# Designing a nanobody against ribosomal protein uL14

The target is large ribosomal subunit protein uL14.

Target sequence: MSKRGRGGSAGGKFRISLGLPVGAVINCADNTGAKNLYVIAVHGIKGRLNRLPAAGVGDMFVATVKKGKPELRKKVMPAVVIRQRKPFRRKDGVFIYFEDNAGVIVNNKGEMKGSAITGPVAKECADLWPRIASNASSVA

Starting nanobody, numbered sequentially rather than by an antibody scheme: QVQLVESGGGLVQAGGSLRLSCAASGFTDNNYNDAWYRQAPGKEREWVAAIFYRLRAIKYADSVKGRFTISRDNAKNTVYLQMNSLKPEDTAVYYCYVNDVEDYWGQGTQVTVSA

The two are predicted to dock like this:
Amino acid sequence: MSKRGRGGSAGGKFRISLGLPVGAVINCADNTGAKNLYVIAVHGIKGRLNRLPAAGVGDMFVATVKKGKPELRKKVMPAVVIRQRKPFRRKDGVFIYFEDNAGVIVNNKGEMKGSAITGPVAKECADLWPRIASNASSVA
Amino acid sequence: QVQLVESGGGLVQAGGSLRLSCAASGFTDNNYNDAWYRQAPGKEREWVAAIFYRLRAIKYADSVKGRFTISRDNAKNTVYLQMNSLKPEDTAVYYCYVNDVEDYWGQGTQVTVSA
Repeated sequence: MSKRGRGGSAGGKFRISLGLPVGAVINCADNTGAKNLYVIAVHGIKGRLNRLPAAGVGDMFVATVKKGKPELRKKVMPAVVIRQRKPFRRKDGVFIYFEDNAGVIVNNKGEMKGSAITGPVAKECADLWPRIASNASSVA
Repeated sequence: QVQLVESGGGLVQAGGSLRLSCAASGFTDNNYNDAWYRQAPGKEREWVAAIFYRLRAIKYADSVKGRFTISRDNAKNTVYLQMNSLKPEDTAVYYCYVNDVEDYWGQGTQVTVSA
């Protein structure tokens, strides 16, 4: 296996197909007032030669808000992917995908800026991020 | 107690250079994100450059790409903004910002670029 498939923590996460390259626009599922998140950086070592960096469920990424409250639209902030449309394989061999791509805004320590999440949170995300899991209405 | 102290601002002619510094103290570790923001008179504060430590990513606003460079000296807990090819529209108060558990802001340092 190449360097792909690990979401920024060695040994802590099962490798999955990454569905969110730099430049993707995804739904913001929290209640901060952000409508979407634009992916401006993912886990990058060099960042520009030979491959487009990507993120998947449970990965933290750098986001901007393109639609939403004015105070959010001019900032760059960390966010975590909670759902992805691109199918991925789980440890039991089952492939799964979500209806949309979605993320939630967090601080550097993984605490959510919002207090509620619309729609399910992927188990891969909930397992890595206790503060996100605690705000999830359902985990799929 | 957390403190952010900016320095290095001043008056410079267009085309010149300045290096801003932000010394950080009172943090329990150096695992935090650093950024520079600026605010020109009558305008909203805007993002300039950021280091996302956990993501190992550095990003710049389009208006400064290729001219400004953000860097960090972990041994000194100091973040720098090297500003080259300065333009009058870069005139602003520049603020150091740290994202950790909470958001922390410095007091700001004035940069003035004369024509």

All structures and binding effects described here are inferred by computation, and none has been observed experimentally.

## Round 1: N31D

With N31D in the binder's CDR1, predicted affinity increases. Asn31 hydrogen-bonds through its backbone to target Asn108 and Lys109. Aspartate keeps those bonds and adds a hydrogen bond to Asn108 and a salt bridge with Lys109, although binder Arg54 loses contact with target Trp129. The likely benefit is a negative charge beside the lysine at almost no cost in shape. This design becomes the running best.

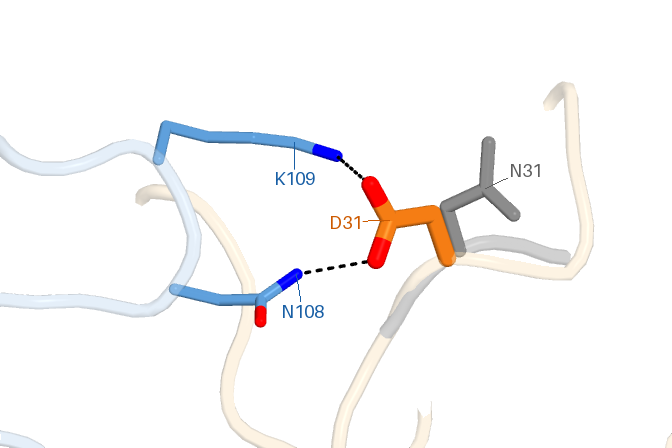
N31D beside target Asn108 and Lys109, with the old side chain gray, the new one orange and target residues blue. Throughout, dashed lines are the polar contacts of just the one model drawn; the text goes by what most predictions agree on, which may be fewer bonds.

## Round 2: N99D

The change N99D, in CDR3, sends computed binding sharply down. Binder Asn99 hydrogen-bonds to the backbone of target Asn108, while the aspartate variant cannot be placed reliably on the target. Losing the amide's hydrogen-bond donor may matter in this particular sequence, but there are no new contacts to check that against. The running best keeps Asn99.

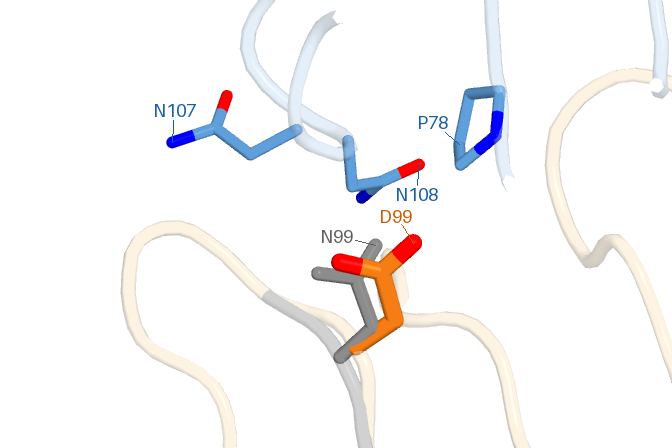
N99D laid onto the earlier design's pose, near target Pro78, Asn107 and Asn108.

## Round 3: N33D, A57V and V101S

Combining N33D in CDR1, A57V in CDR2 and V101S in CDR3 is predicted to boost binding. Binder Ala57 hardly reaches target Ala41, whereas the larger valine rests against both Ala41 and Val62. Binder Ser101 retains valine's backbone hydrogen bond to target Asn107 and adds another to Asn108, and binder Asn99 now lies against Asn107.

Target Asn108 also loses hydrogen bonds with binder positions 31, 33 and 100, and Asp33 only grazes the target. Better hydrophobic filling and the new CDR3 contacts may outweigh these losses, but no single change can be credited. All three carry forward.

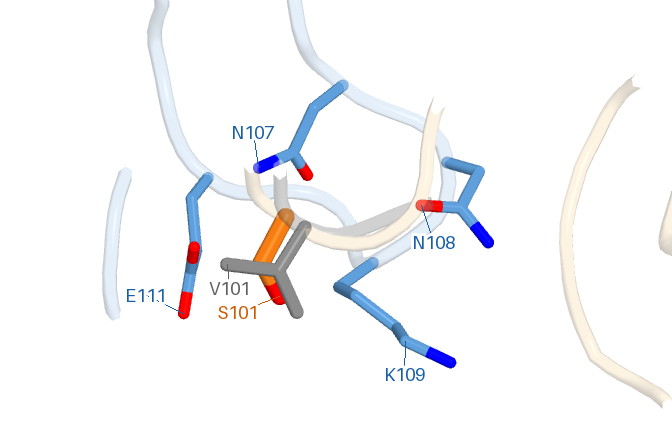
V101S with target Asn107, Asn108, Lys109 and Glu111.

## Round 4: K59N

Predicted binding is greatly reduced by K59N in CDR2. Binder Lys59 lies along target Ile40 and Ala41 and hydrogen-bonds to the Ile40 backbone. The shorter asparagine scarcely reaches either residue. Packing also disappears between binder Tyr37, Trp47 and Asn99 and target Lys75, Ile40 and Asn107, respectively. Lysine's long hydrocarbon stem probably helps seat the wider interface, and it stays.

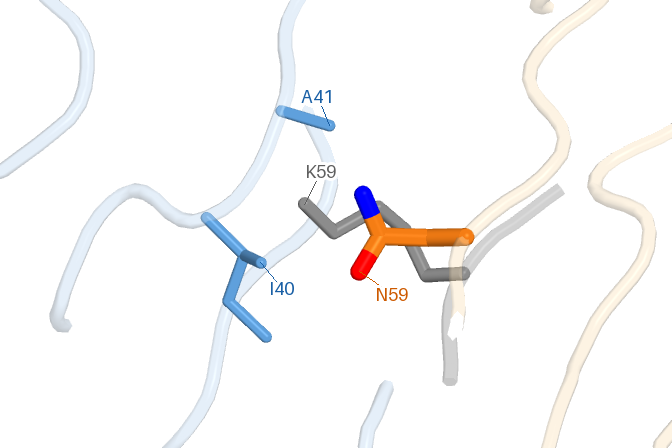
K59N next to target Ile40 and Ala41.

## Round 5: L55Y and D103S

When L55Y in CDR2 joins D103S in CDR3, predicted affinity decreases steeply. In the running best, binder Leu55 sits against target Met60 and Phe61, while binder Asp103 only brushes target Lys113. The variant has no dependable modelled arrangement. Tyrosine may be too bulky for the hydrophobic patch, but its effect cannot be separated from the lost charge at 103. Neither change is kept.

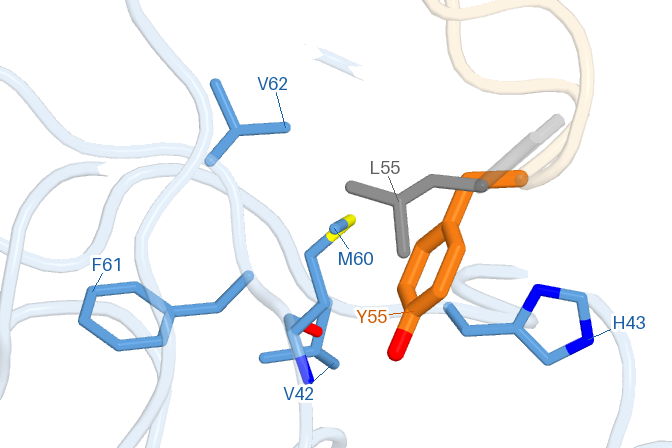
L55Y laid onto the earlier design's pose, among target Val42, His43, Met60, Phe61 and Val62.

## Round 6: L55M and N99D

Computed binding goes up with L55M in CDR2 and N99D in CDR3. Binder Met55 keeps leucine's contacts with target Met60 and Phe61, extends to Val62 and Pro78, and forms a backbone-to-backbone hydrogen bond with Gly44. A flexible, unbranched chain plausibly follows this surface more closely. Binder Asp99 preserves asparagine's contacts, adding packing and a hydrogen bond from its own backbone to target Asn108.

N99D alone is strongly unfavorable in round 2, so its effect appears to depend on Met55, the round 3 changes, or both. The pair enters the running best.

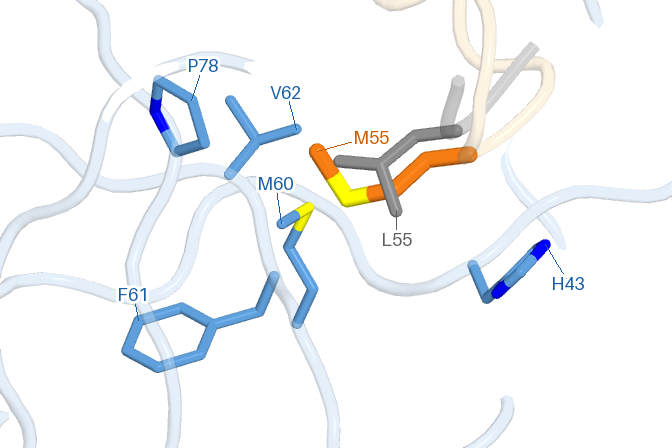
L55M among target His43, Met60, Phe61, Val62 and Pro78.

## Round 7: Y32G and S101Y

Together, Y32G in CDR1 and S101Y in CDR3 are predicted to diminish binding greatly. Binder position 32 only skims target Asn108 before and after. Binder Tyr101 gains packing against target Lys109 but gives up the backbone bond to Asn108. The nanobody shifts, losing Asp31's backbone bond to target Lys109 and framework contacts with target Lys74 and Lys75. The large ring may displace CDR3, while glycine may loosen CDR1. Both are discarded.

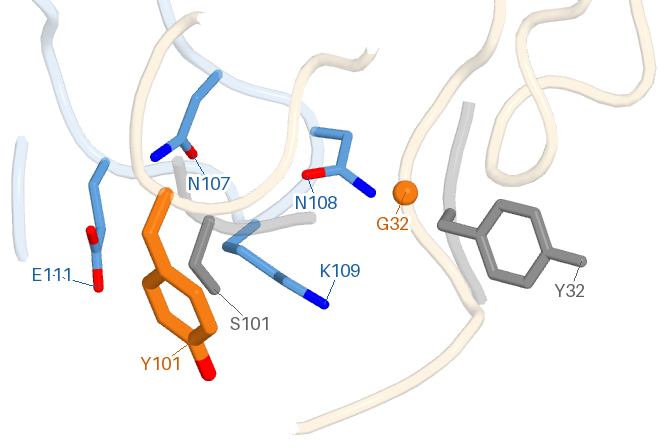
S101Y and Y32G with target Asn107, Asn108, Lys109 and Glu111.

## Round 8: M55W and D99H

With M55W in CDR2 and D99H in CDR3, computed binding goes far down. Binder Met55 had fitted the patch around target Met60, and binder Asp99 had nestled against target Asn107 and Asn108. No trustworthy placement emerges for the variant, so crowding by the two rigid rings is only a possible explanation. The running best stands.

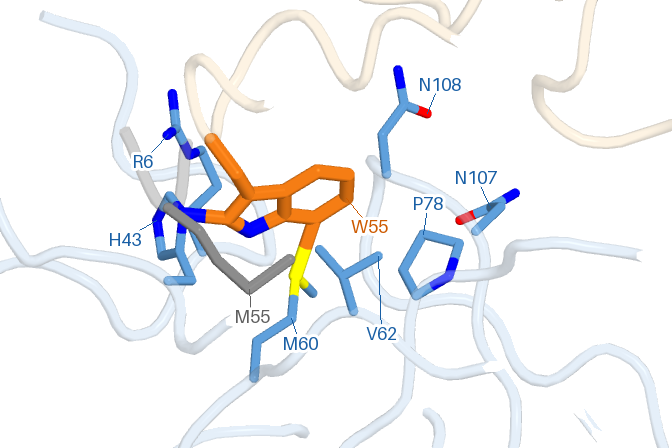
M55W with target Arg6, His43, Met60, Val62, Pro78, Asn107 and Asn108.

## Round 9: Y32F and S101L

Predicted affinity decreases markedly on pairing Y32F in CDR1 with S101L in CDR3. The nanobody adopts a different pose. Binder Ser101 had hydrogen-bonded through its backbone to target Asn107 and Asn108, but leucine lies against target Pro87, Phe88 and Phe95. Binder Phe32 ends up just within reach of target Lys86. A larger hydrophobic residue at 101 may suit the original polar loop poorly, though the change at 32 could contribute. Neither is retained.

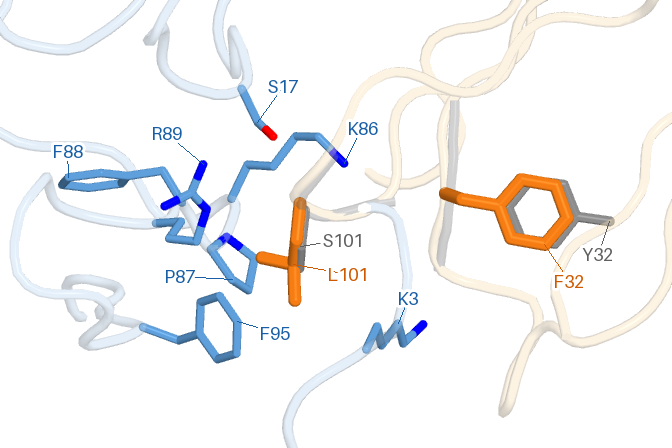
S101L and Y32F, with the old binder laid onto the new pose, near target Lys86, Pro87, Phe88 and Phe95.

## Round 10: R56V, D99S and S101Y

This round combines R56V in CDR2 with D99S and S101Y in CDR3, and predicted binding is severely reduced. Binder Val56 loses arginine's packing against target Ile45. Binder Ser99 and Tyr101 make none of their predecessors' hydrogen bonds to the target's Asn107–Asn108 segment, with the tyrosine leaning on Lys109 instead. The pose shifts, and binder Glu46 leaves target Lys74. Loss of the CDR3 hydrogen bonds is a likely contributor, and the set is dropped.

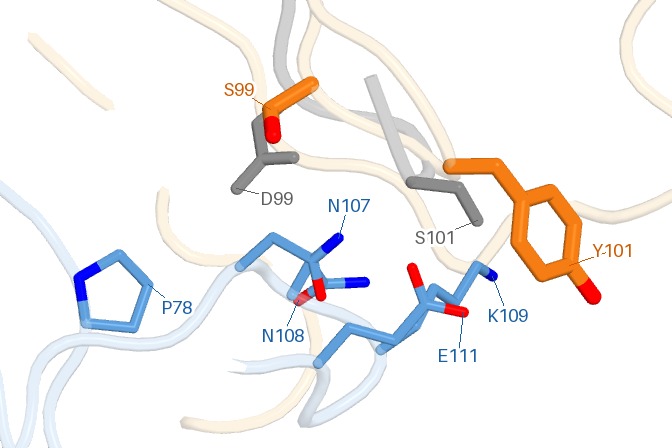
S101Y and D99S near target Pro78, Asn107, Asn108, Lys109 and Glu111.

## Round 11: D33E, R56D and S101R

The changes D33E, R56D and S101R, one in each CDR, bring a large decrease in predicted affinity. Binder Glu33 reaches target Pro78 and Asn108, and binder Arg101 forms a salt bridge with target Glu111. However, Arg101 also approaches the like-charged target Arg131 and lacks serine's backbone bonds, while binder Asp56 loses contact with target Ile45.

As the pose moves, binder Asp31 loses its salt bridge with target Lys109 and its backbone bond to Asn108. The new contacts apparently cannot repay this disruption, so the running best is unaltered.

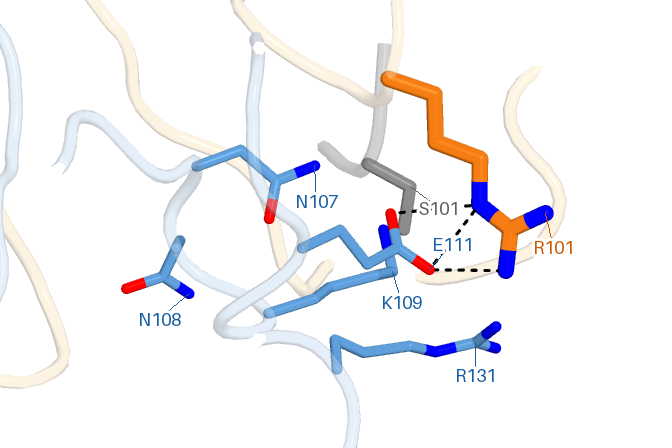
S101R with target Asn107, Asn108, Lys109, Glu111 and Arg131.

## Round 12: D31W

In CDR1, D31W is predicted to diminish binding. Tryptophan makes only glancing contact with target Asn108 and Lys109, forfeiting aspartate's backbone bonds and salt bridge. Binder Asp99 also loses its hydrogen bonds to Asn108. There may be partial compensation, as binder Asp29 pairs with Lys109 and binder Arg54 gains contacts with target Met60 and Asn108. Like round 1, this isolated change supports a small acidic residue here, and Asp31 remains.

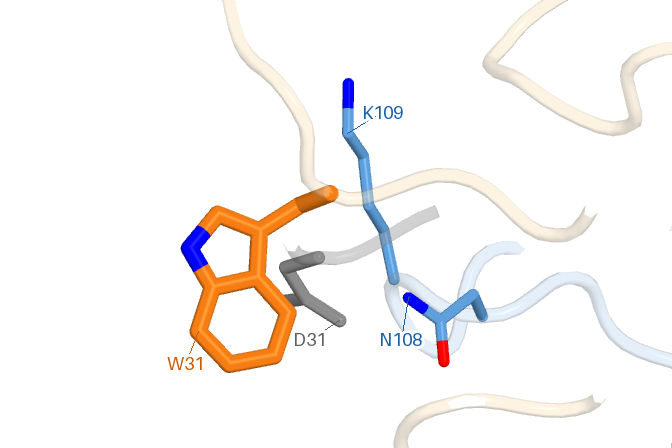
D31W beside target Asn108 and Lys109.

## Round 13: D31S, M55L and K59F

Computed binding drops sharply when D31S in CDR1 accompanies M55L and K59F in CDR2. Serine removes the charge that pairs with target Lys109, leucine replaces the methionine reaching target Val62 and Pro78, and phenylalanine puts a rigid ring where lysine lines target Ile40 and Ala41. The resulting complex is too uncertain to show which matters most. None carries forward.

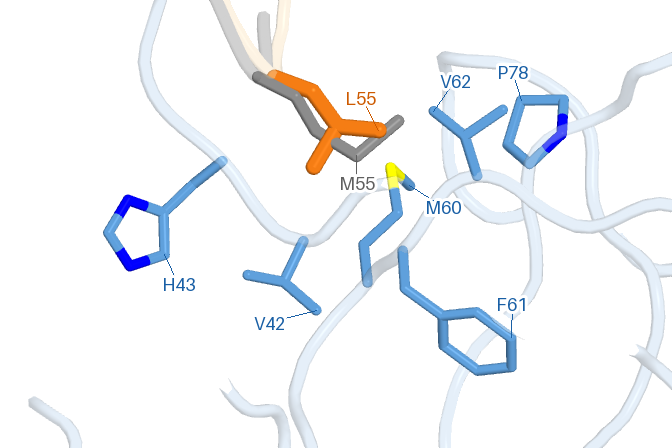
M55L among target Val42, His43, Met60, Phe61, Val62 and Pro78.

## Round 14: D31K, Y32N and M55L

With D31K and Y32N in CDR1 plus M55L in CDR2, predicted binding is reduced. Binder Lys31 keeps the backbone bonds to target Asn108 and Lys109 but cannot form the salt bridge, and Asn32 stays peripheral. Binder Leu55 touches target His43, Met60 and Phe61, losing Val62, Pro78 and the bond to Gly44. Binder Arg54 gains contacts, while Asp99 loosens its hold on target Asn108. The missing charge pair and altered packing probably both contribute, and the variant is set aside.

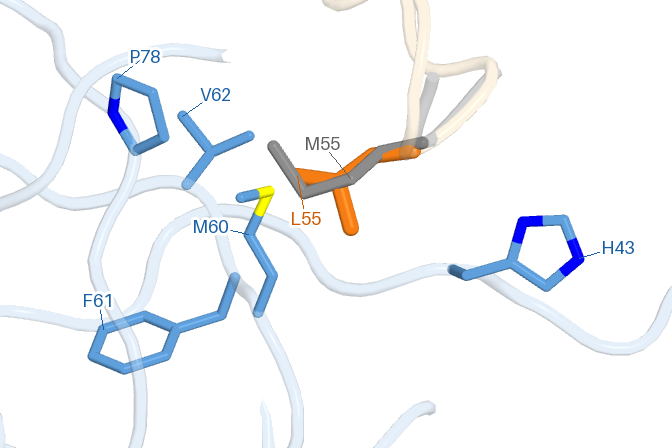
M55L with target His43, Met60, Phe61, Val62 and Pro78.

## Round 15: Y32R and V57I

Predicted binding is improved by Y32R in CDR1 together with V57I in CDR2. Binder Arg32, like tyrosine, only grazes target Asn108, so its contacts explain little. Binder Ile57 stays against target Ala41 and Val62 and trades His43 for Val42, while the backbone of binder Met55 gains a hydrogen bond to His43. Isoleucine may fill the hydrophobic surface better, although the changes are not tested separately. Both are kept.

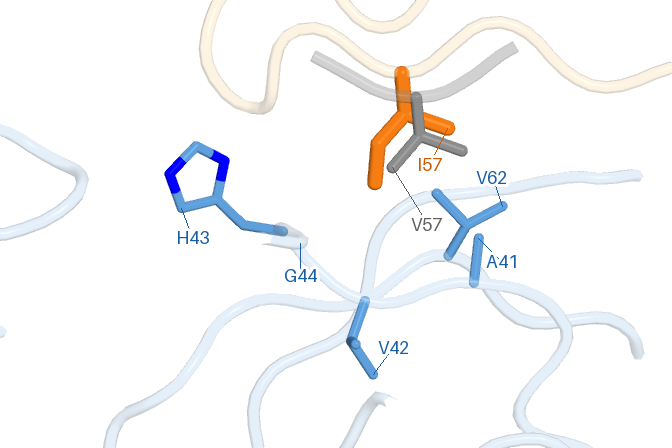
V57I among target Ala41, Val42, His43, Gly44 and Val62.

## What this target wants from a binder

The overall best design comes from round 15. It carries N31D, Y32R, N33D, L55M, A57I, N99D and V101S, and its predicted binding is greatly improved over the start.

Final sequence: QVQLVESGGGLVQAGGSLRLSCAASGFTDNDRDDAWYRQAPGKEREWVAAIFYRMRIIKYADSVKGRFTISRDNAKNTVYLQMNSLKPEDTAVYYCYVDDSEDYWGQGTQVTVSA

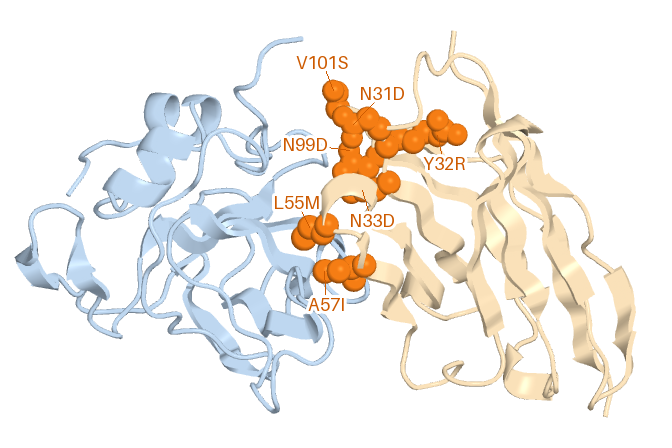
The whole final complex, with the target pale blue, the binder pale orange and side chains that differ from the start as orange spheres.

At the target's Asn107–Lys109 loop, the predictions favor compact polar and acidic residues. Binder Asp31 and Asp100 pair with Lys109, while the backbones of Asp31, Asp99 and Ser101 hydrogen-bond to the loop. Asp99 is supported only alongside the other retained changes. Nearby, binder Asp103 pairs with target Lys113.

On the target's hydrophobic strands, the predictions favor aliphatic reach: flexible Met55 against target Met60, Phe61 and Val62, branched Ile57 against target Ala41 and Val62, and long Lys59 along target Ile40. Binder Phe52 and framework Tyr37, Glu46 and Trp47 cover the target's Lys74–Pro78 stretch, though they are never varied.

The predictions argue most directly against shortening binder Lys59 to asparagine or replacing Asp31 with a bulky neutral residue. Aromatic rings at 55 and large side chains at 101 also look best avoided, though they appear only in combinations. Overall, the favored designs add contacts while preserving the existing pose.